# Reading a nanobody interface with SAMD13

The target is sterile alpha motif domain containing 13 (SAMD13), from a bony vertebrate. Its binding site is made of helices and loops that place acidic and polar side chains beside hydrophobic ones.

Target sequence: MLTVDMENKENGSLDVKNSVENGRPPDPADWAVTDVVNYFRTAGFEEQANAFQEQEIDGKSLLLMTRNDVLTGLSLKLGPALKIYEYHVKPLQTQHLKNNSL

Starting nanobody, 121 residues: EVQLVESGGGLVQPGGSLRLSCAASGFTSSPEKMAWYRQAPGKGRELVAGIDRDGYTSYADSVKGRFTISRDNAKNTLYLQMNSLRPEDTAVYYCAALGRSRESNLLRSHWGQGTLVTVSS

In silico complex, binder last:
Amino acid sequence: MLTVDMENKENGSLDVKNSVENGRPPDPADWAVTDVVNYFRTAGFEEQANAFQEQEIDGKSLLLMTRNDVLTGLSLKLGPALKIYEYHVKPLQTQHLKNNSL
Amino acid sequence: EVQLVESGGGLVQPGGSLRLSCAASGFTSSPEKMAWYRQAPGKGRELVAGIDRDGYTSYADSVKGRFTISRDNAKNTLYLQMNSLRPEDTAVYYCAALGRSRESNLLRSHWGQGTLVTVSS
Repeated sequence: MLTVDMENKENGSLDVKNSVENGRPPDPADWAVTDVVNYFRTAGFEEQANAFQEQEIDGKSLLLMTRNDVLTGLSLKLGPALKIYEYHVKPLQTQHLKNNSL
Repeated sequence: EVQLVESGGGLVQPGGSLRLSCAASGFTSSPEKMAWYRQAPGKGRELVAGIDRDGYTSYADSVKGRFTISRDNAKNTLYLQMNSLRPEDTAVYYCAALGRSRESNLLRSHWGQGTLVTVSS
């Protein structure tokens, strides 16, 4: 499920929900830790978002995470961790690499 | 503690080549993934290439076919072979890795201080 299909209900800090990027993942490269946490909270992973806070995962760290880092490095239950990787981390990483295309 | 030390940057003409190296130390275990980022003047830091412990690589589209990332897991050293360099490749290149140190239980990104690559006639 793409994150852009889920309406962001937090009005104040998420005006930058990347309407210019409709239908594709946003680019996390300059996200602070709080931006990462808010992204996963809004995507329905509120409990798991706390793990990103605890590990101080900012956007640049998110771009470096492997599948194994997500599945085993954050102390998450396997089901949610797999969804987070396949539906969010991997697409975010892939889009960032495409955005640097010339 | 954790140290990432880049070397190999310099001035090169368009079409030329450079090889960057990054020596990593201080991790409790070898990082799963290591990567090169770059930052051109006035721009944000962008991912250039990554490589995991098994040798799987990924590249930004802007460098595919010209740059080759590699690593020596035994020496904990990361490399970037840059060929067919263009003026737009001018940037400070940073070695990065995500990992834990003996001093911290956090899975954190660690960065070198950068090595400057200038592509200019």

Every structure and outcome here is computed, and none comes from a measurement. Residues are numbered sequentially along each chain, without an antibody numbering scheme.

The binder meets the target through its CDR1 and CDR3 loops and part of its framework. All swaps are in the binder. Each mutant is compared with the parent sequence, the best design so far, and its swaps are kept only if it ranks higher.

## CDR1 and CDR3 at the acidic residues

Does A35V+R108G leave binding unchanged?

Result: No, predicted binding falls sharply. In the parent, CDR1's A35 only grazes target L64, while CDR3's R108 forms a salt bridge with target E56. The mutant cannot be placed reliably. Glycine removes the charge and may loosen the loop, but neither swap is tested alone.

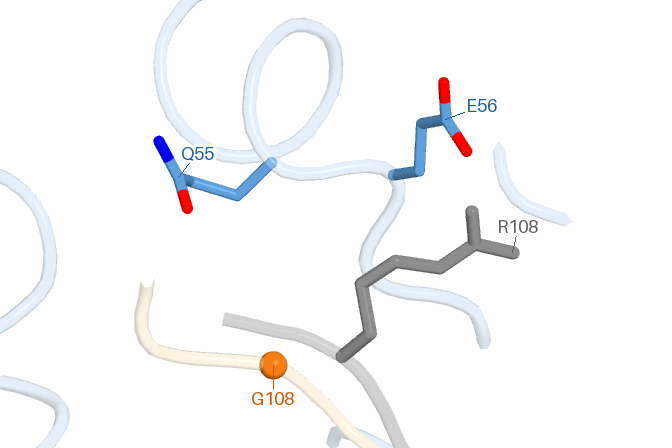
R108G laid onto the parent's pose near target Q55 and E56, with the old side chain gray, the new residue orange and target residues blue. Only one of the repeated predictions is pictured each time, with dashes for its possible hydrogen bonds; the text counts only contacts that most of the models share.

Does the E32S mutant retain less affinity than the parent sequence?

Result: No, it is predicted to hold far more, and it becomes the parent. In CDR1, E32 rests against target T66 and N68, whereas S32 hydrogen-bonds to target D69. Serine probably helps by replacing a negative charge near that aspartate with a compact hydrogen-bond donor. Elsewhere, binder K33 gains contact with target L64, while binder A96 and L98 lose their packing against target L64 and D69, respectively.

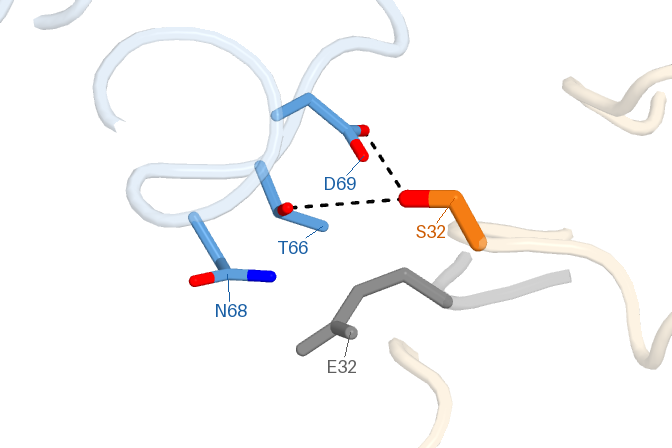
E32S beside target T66, N68 and D69.

Gain, loss or no change from S32K?

Result: A large predicted loss. Lysine replaces the serine that bonds to target D69, and no dependable pose emerges. A positive charge looks attractive beside an aspartate, but this long side chain may not fit where serine does.

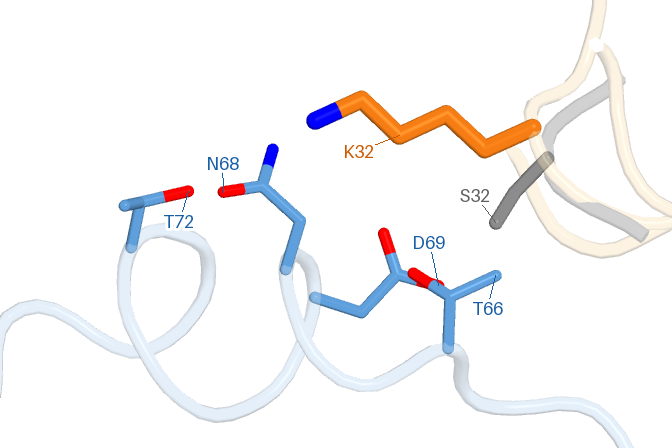
S32K with target T66, N68, D69 and T72.

Does L107N enhance binding to the target?

Result: No, it greatly reduces predicted binding. L107 in CDR3 lies against target D69, and the mutant's placement is uncertain. Asparagine is similar in size but polar, which suggests that nonpolar packing matters here even beside a charged residue.

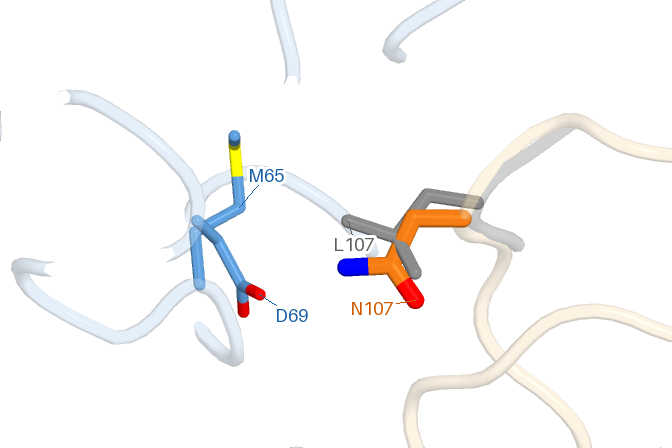
L107N laid onto the parent's pose near target M65 and D69.

Were the binder to carry L106Y+S109Y, how would it fare?

Result: Far worse than the parent, by prediction. In CDR3, L106 contacts target Q55 and E56, while S109 touches target K60 and makes a backbone hydrogen bond to target S61. Two aromatic rings may crowd the interface, but there is no trustworthy model of the mutant to show this.

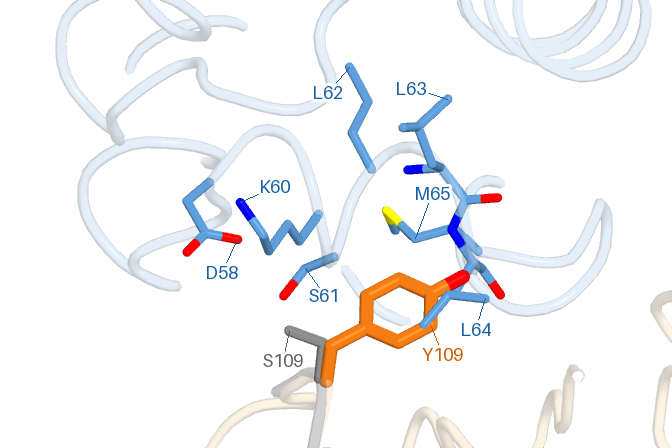
S109Y overlaid on the parent's pose, with target residues including D58, K60 and S61.

Would you estimate that L106W+L107N improves, impairs or maintains binding?

Result: It is predicted to impair binding severely. The parent's two leucines cover target Q55, E56 and D69, and the mutant finds no convincing position. L107N is already damaging alone, so this says little about tryptophan at 106.

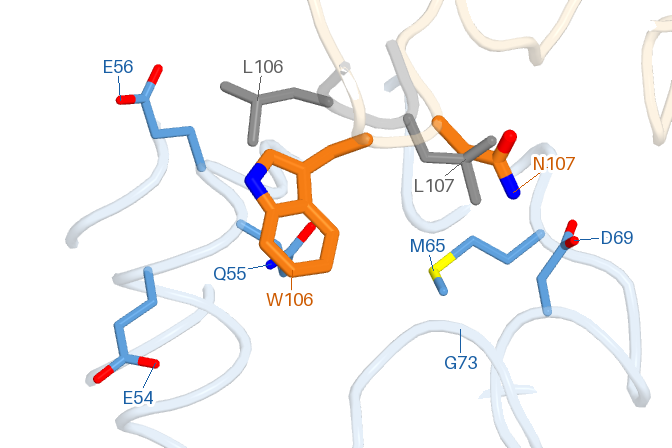
L106W+L107N on the parent's pose, with target residues including Q55, E56 and D69.

Does K33Y+R100P leave binding unchanged?

Result: No, computed binding drops steeply, and the binder sits differently. CDR1's K33 lies against target L64 and T66, whereas Y33 meets target T94 and L97. CDR3's R100 skims target Q55 and G73, and P100 has no stable contact. Proline may reshape the loop or tyrosine may favor another surface; the effects cannot be separated.

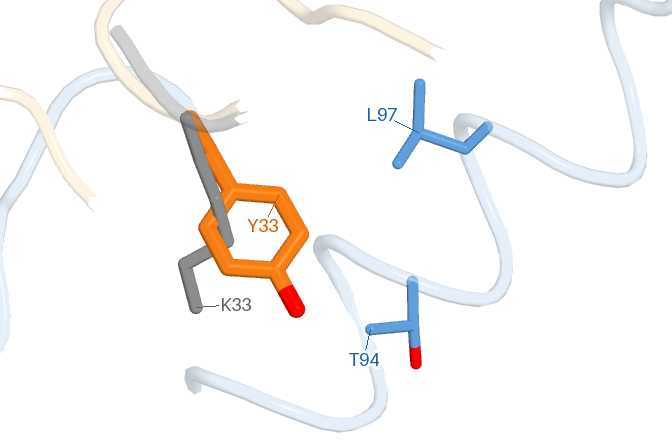
K33Y near target T94 and L97, with the parent binder laid onto the new pose.

Does the L106N+R108L mutant retain less affinity than the parent sequence?

Result: Yes, it is predicted to retain far less. The swaps replace the leucine against target Q55 and E56, and the arginine that both pairs with E56's charge and hydrogen-bonds to its backbone. Losing the salt bridge is a plausible cause, though the pose is unresolved and L106N may contribute.

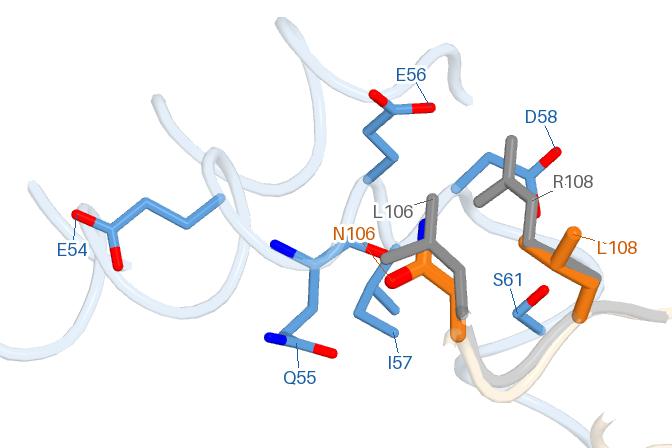
L106N+R108L on the parent's pose, near target E54 through D58 and S61.

Gain, loss or no change from S58T+L106K?

Result: A predicted gain, and both swaps pass into the parent sequence. CDR2's S58 brushes target L97, while T58 makes no lasting contact. K106 keeps leucine's packing against target Q55 and E56, adding a salt bridge to E56 and a hydrogen bond to the backbone of target E54. Lysine's hydrocarbon stem and charged tip seem well suited to this acidic patch, although its effect is not isolated from S58T.

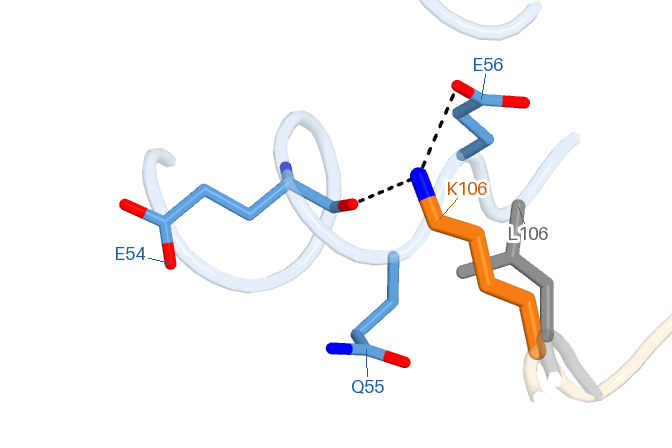
L106K beside target E54, Q55 and E56.

## Around target L64, T66 and D69

Does S32D+L98K enhance binding to the target?

Result: No, predicted binding is much weaker, with no reliable pose. Aspartate puts a negative charge where serine bonds to target D69. Lysine puts a positive one where CDR3's L98 nestles against target S61, L64 and M65. Either charge repulsion or the cost of burying a charge could be responsible.

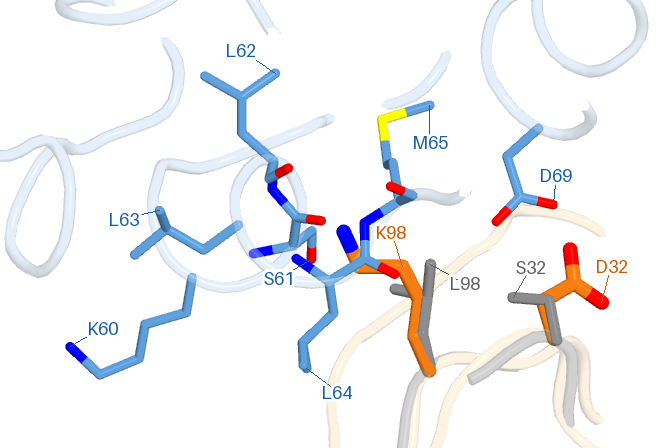
S32D+L98K on the parent's pose, with target residues including S61, L64, M65 and D69.

Were the binder to carry S32Q, how would it compare with the parent?

Result: It is expected to fare far worse. Glutamine leans on target T66 and gives up the hydrogen bond to target D69, so polarity without the appropriate length seems insufficient. Framework contacts also change: binder Y37 trades its hydrogen bond to target H96 for one to the backbone of target K60, and binder L47 stops packing against H96.

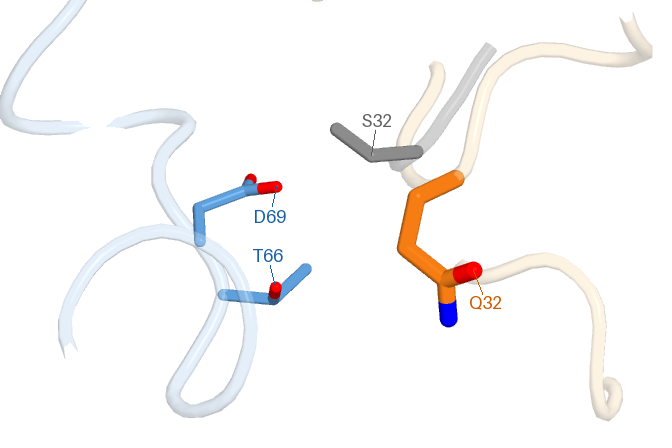
S32Q beside target T66 and D69.

Would you expect D52Q+R100K to improve, impair or maintain binding?

Result: It is expected to impair binding greatly. In CDR2, Q52 packs against target T66, which D52 hardly reaches, while K100 loses arginine's faint contacts with target Q55 and G73. Binder Y37 and L47 again lose their hold on target H96, and binder S109 loses its backbone bond to target S61. The local changes alone do not explain so large a drop.

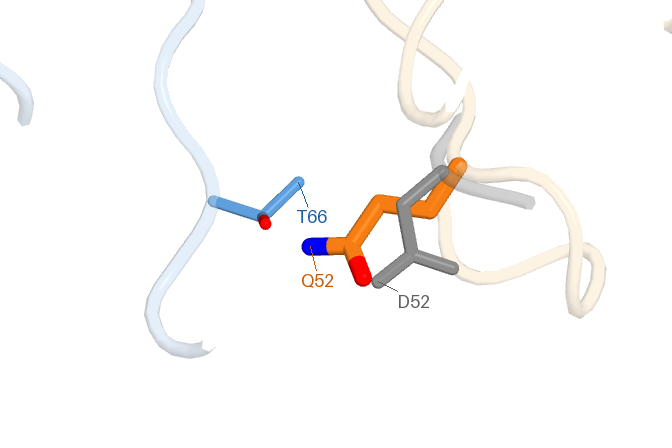
D52Q beside target T66.

Does S32A leave binding unchanged?

Result: No, modelled binding goes down a long way. Alanine only grazes target T66 and D69, and the Y37 and L47 contacts with target H96 disappear. New hydrogen bonds from binder R100 and L107 to target G73 and Q55 do not compensate. Since alanine is serine without its hydroxyl, small size alone appears insufficient.

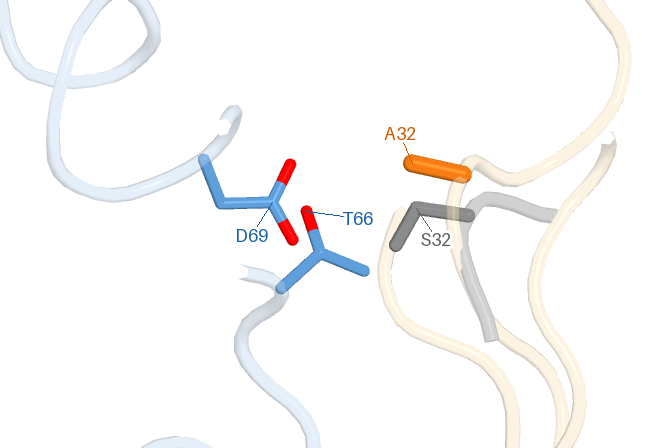
S32A beside target T66 and D69.

## Along target E54 to D69

Does the L98W+L107D mutant retain less affinity than the parent sequence?

Result: Yes, its computed affinity is much lower, and its placement is uncertain. Tryptophan may be too bulky for L98's place against target S61, L64 and M65. Aspartate at 107 may repel target D69, which the leucine touches. Either swap could account for the loss.

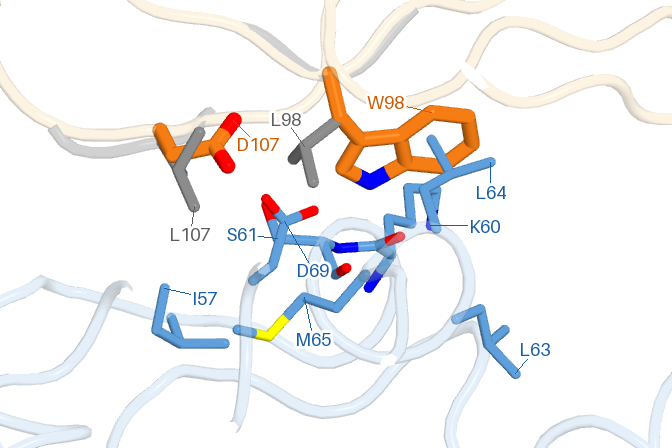
L98W+L107D on the parent's pose, with target residues including S61, L64, M65 and D69.

Gain, loss or no change from K33A+S109L?

Result: A large predicted loss. A33 scarcely reaches target L64, where K33 packs. L109 touches target K60 and S61 but lacks serine's backbone hydrogen bond, and binder L98 also loses contact with S61. The larger side chain may displace CDR3, though trimming K33 could matter too.

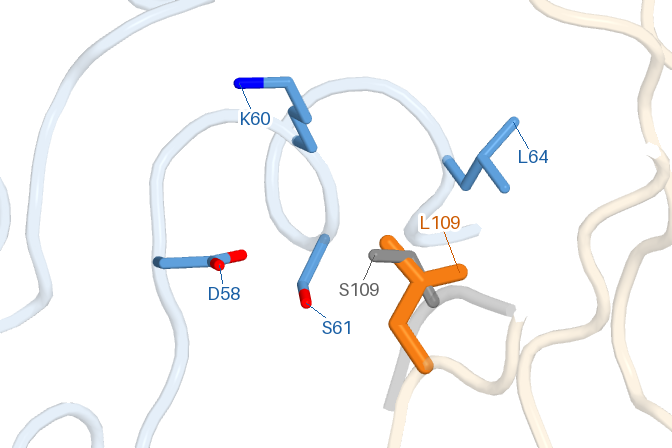
S109L beside target D58, K60, S61 and L64.

Does S32H+K106L enhance binding?

Result: No, it sharply reduces predicted binding. Histidine keeps a hydrogen bond to target D69, but L106 touches only target Q55, giving up lysine's bonds to target E54 and E56. That loss probably contributes. Histidine's bulk may also shift the interface, since binder Y37 again leaves target H96.

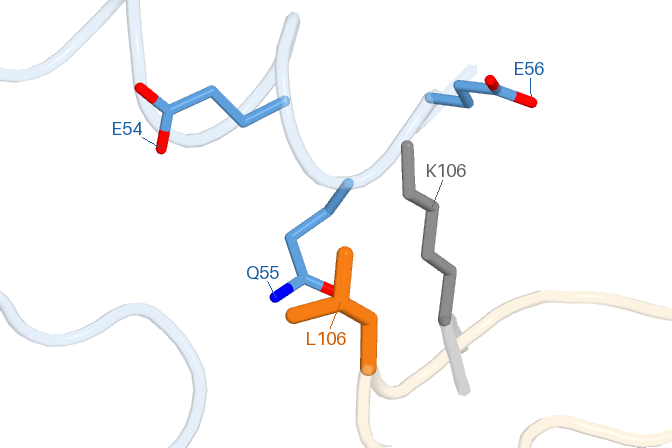
K106L beside target E54, Q55 and E56.

Were the binder to carry L107F, how would it fare?

Result: It is predicted to fare worse than the parent. Phenylalanine still lies against target D69 and adds a backbone hydrogen bond to target Q55, but binder Y37 and L47 lose their contacts with target H96. The drop is milder than with asparagine, suggesting that a nonpolar side chain suits this position and leucine has the better shape.

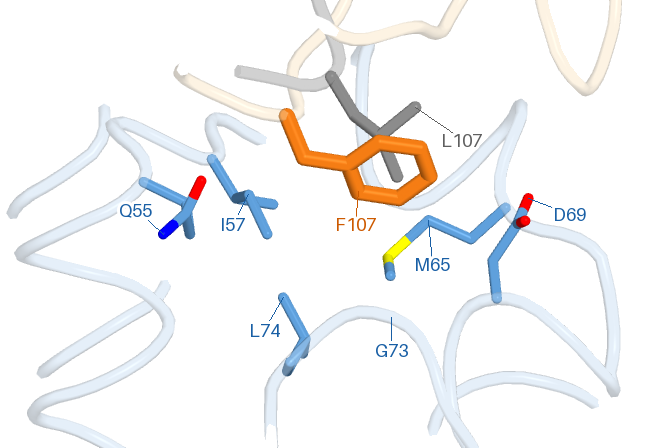
L107F with target residues including Q55, M65, D69 and G73.

Would you estimate that L98G improves, impairs or maintains binding?

Result: It is predicted to impair binding severely. Glycine removes the side chain that meets target S61, L64 and M65, and no credible pose remains. This single swap points to L98 as a hydrophobic anchor, although added loop flexibility may also play a part.

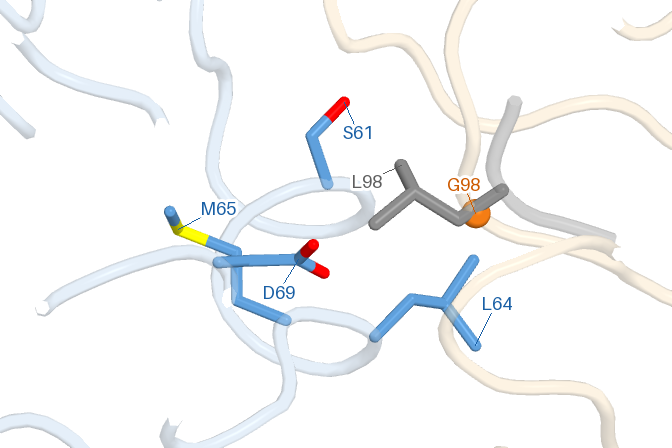
L98G on the parent's pose near target S61, L64, M65 and D69.

## The whole interface

The best design carries E32S+S58T+L106K. It ranks far above the starting nanobody, and its interface is predicted with confidence.

Final sequence: EVQLVESGGGLVQPGGSLRLSCAASGFTSSPSKMAWYRQAPGKGRELVAGIDRDGYTTYADSVKGRFTISRDNAKNTLYLQMNSLRPEDTAVYYCAALGRSRESNKLRSHWGQGTLVTVSS

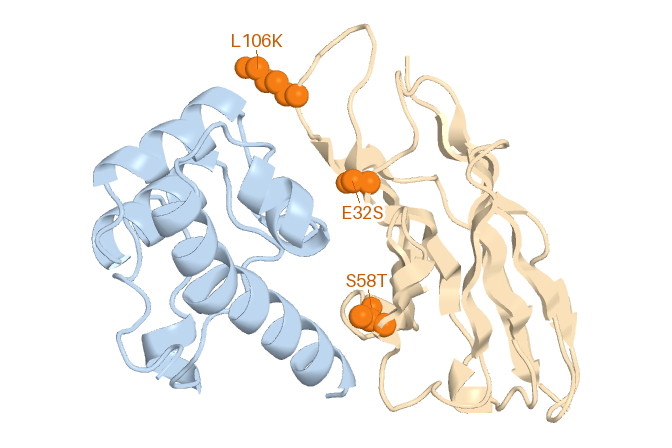
The final complex, with the target pale blue, the binder pale orange and the side chains that differ from the start as orange spheres.

The predictions favor a small hydrogen-bond donor at binder position 32, facing target D69, where serine outranks every alternative tried. In CDR3, they favor leucine at 98 against target L64 and M65, and leucine at 107 against target D69. Positive side chains at 106 and 108 appear to suit target E56, and a small serine at 109 fits beside target K60 and S61, though this evidence comes from paired swaps.

Binder K33 and the framework's Y37, E46, L47 and W111 complete the modelled interface. The Y37 and L47 contacts with target H96 are worth watching, because several lower-ranked mutants lose them.

The predictions argue against long or acidic side chains at 32, removing the side chain at 98, and polar or aromatic replacements at 107. Less directly, they discourage adding bulk at 109 or giving up either positive charge beside target E56.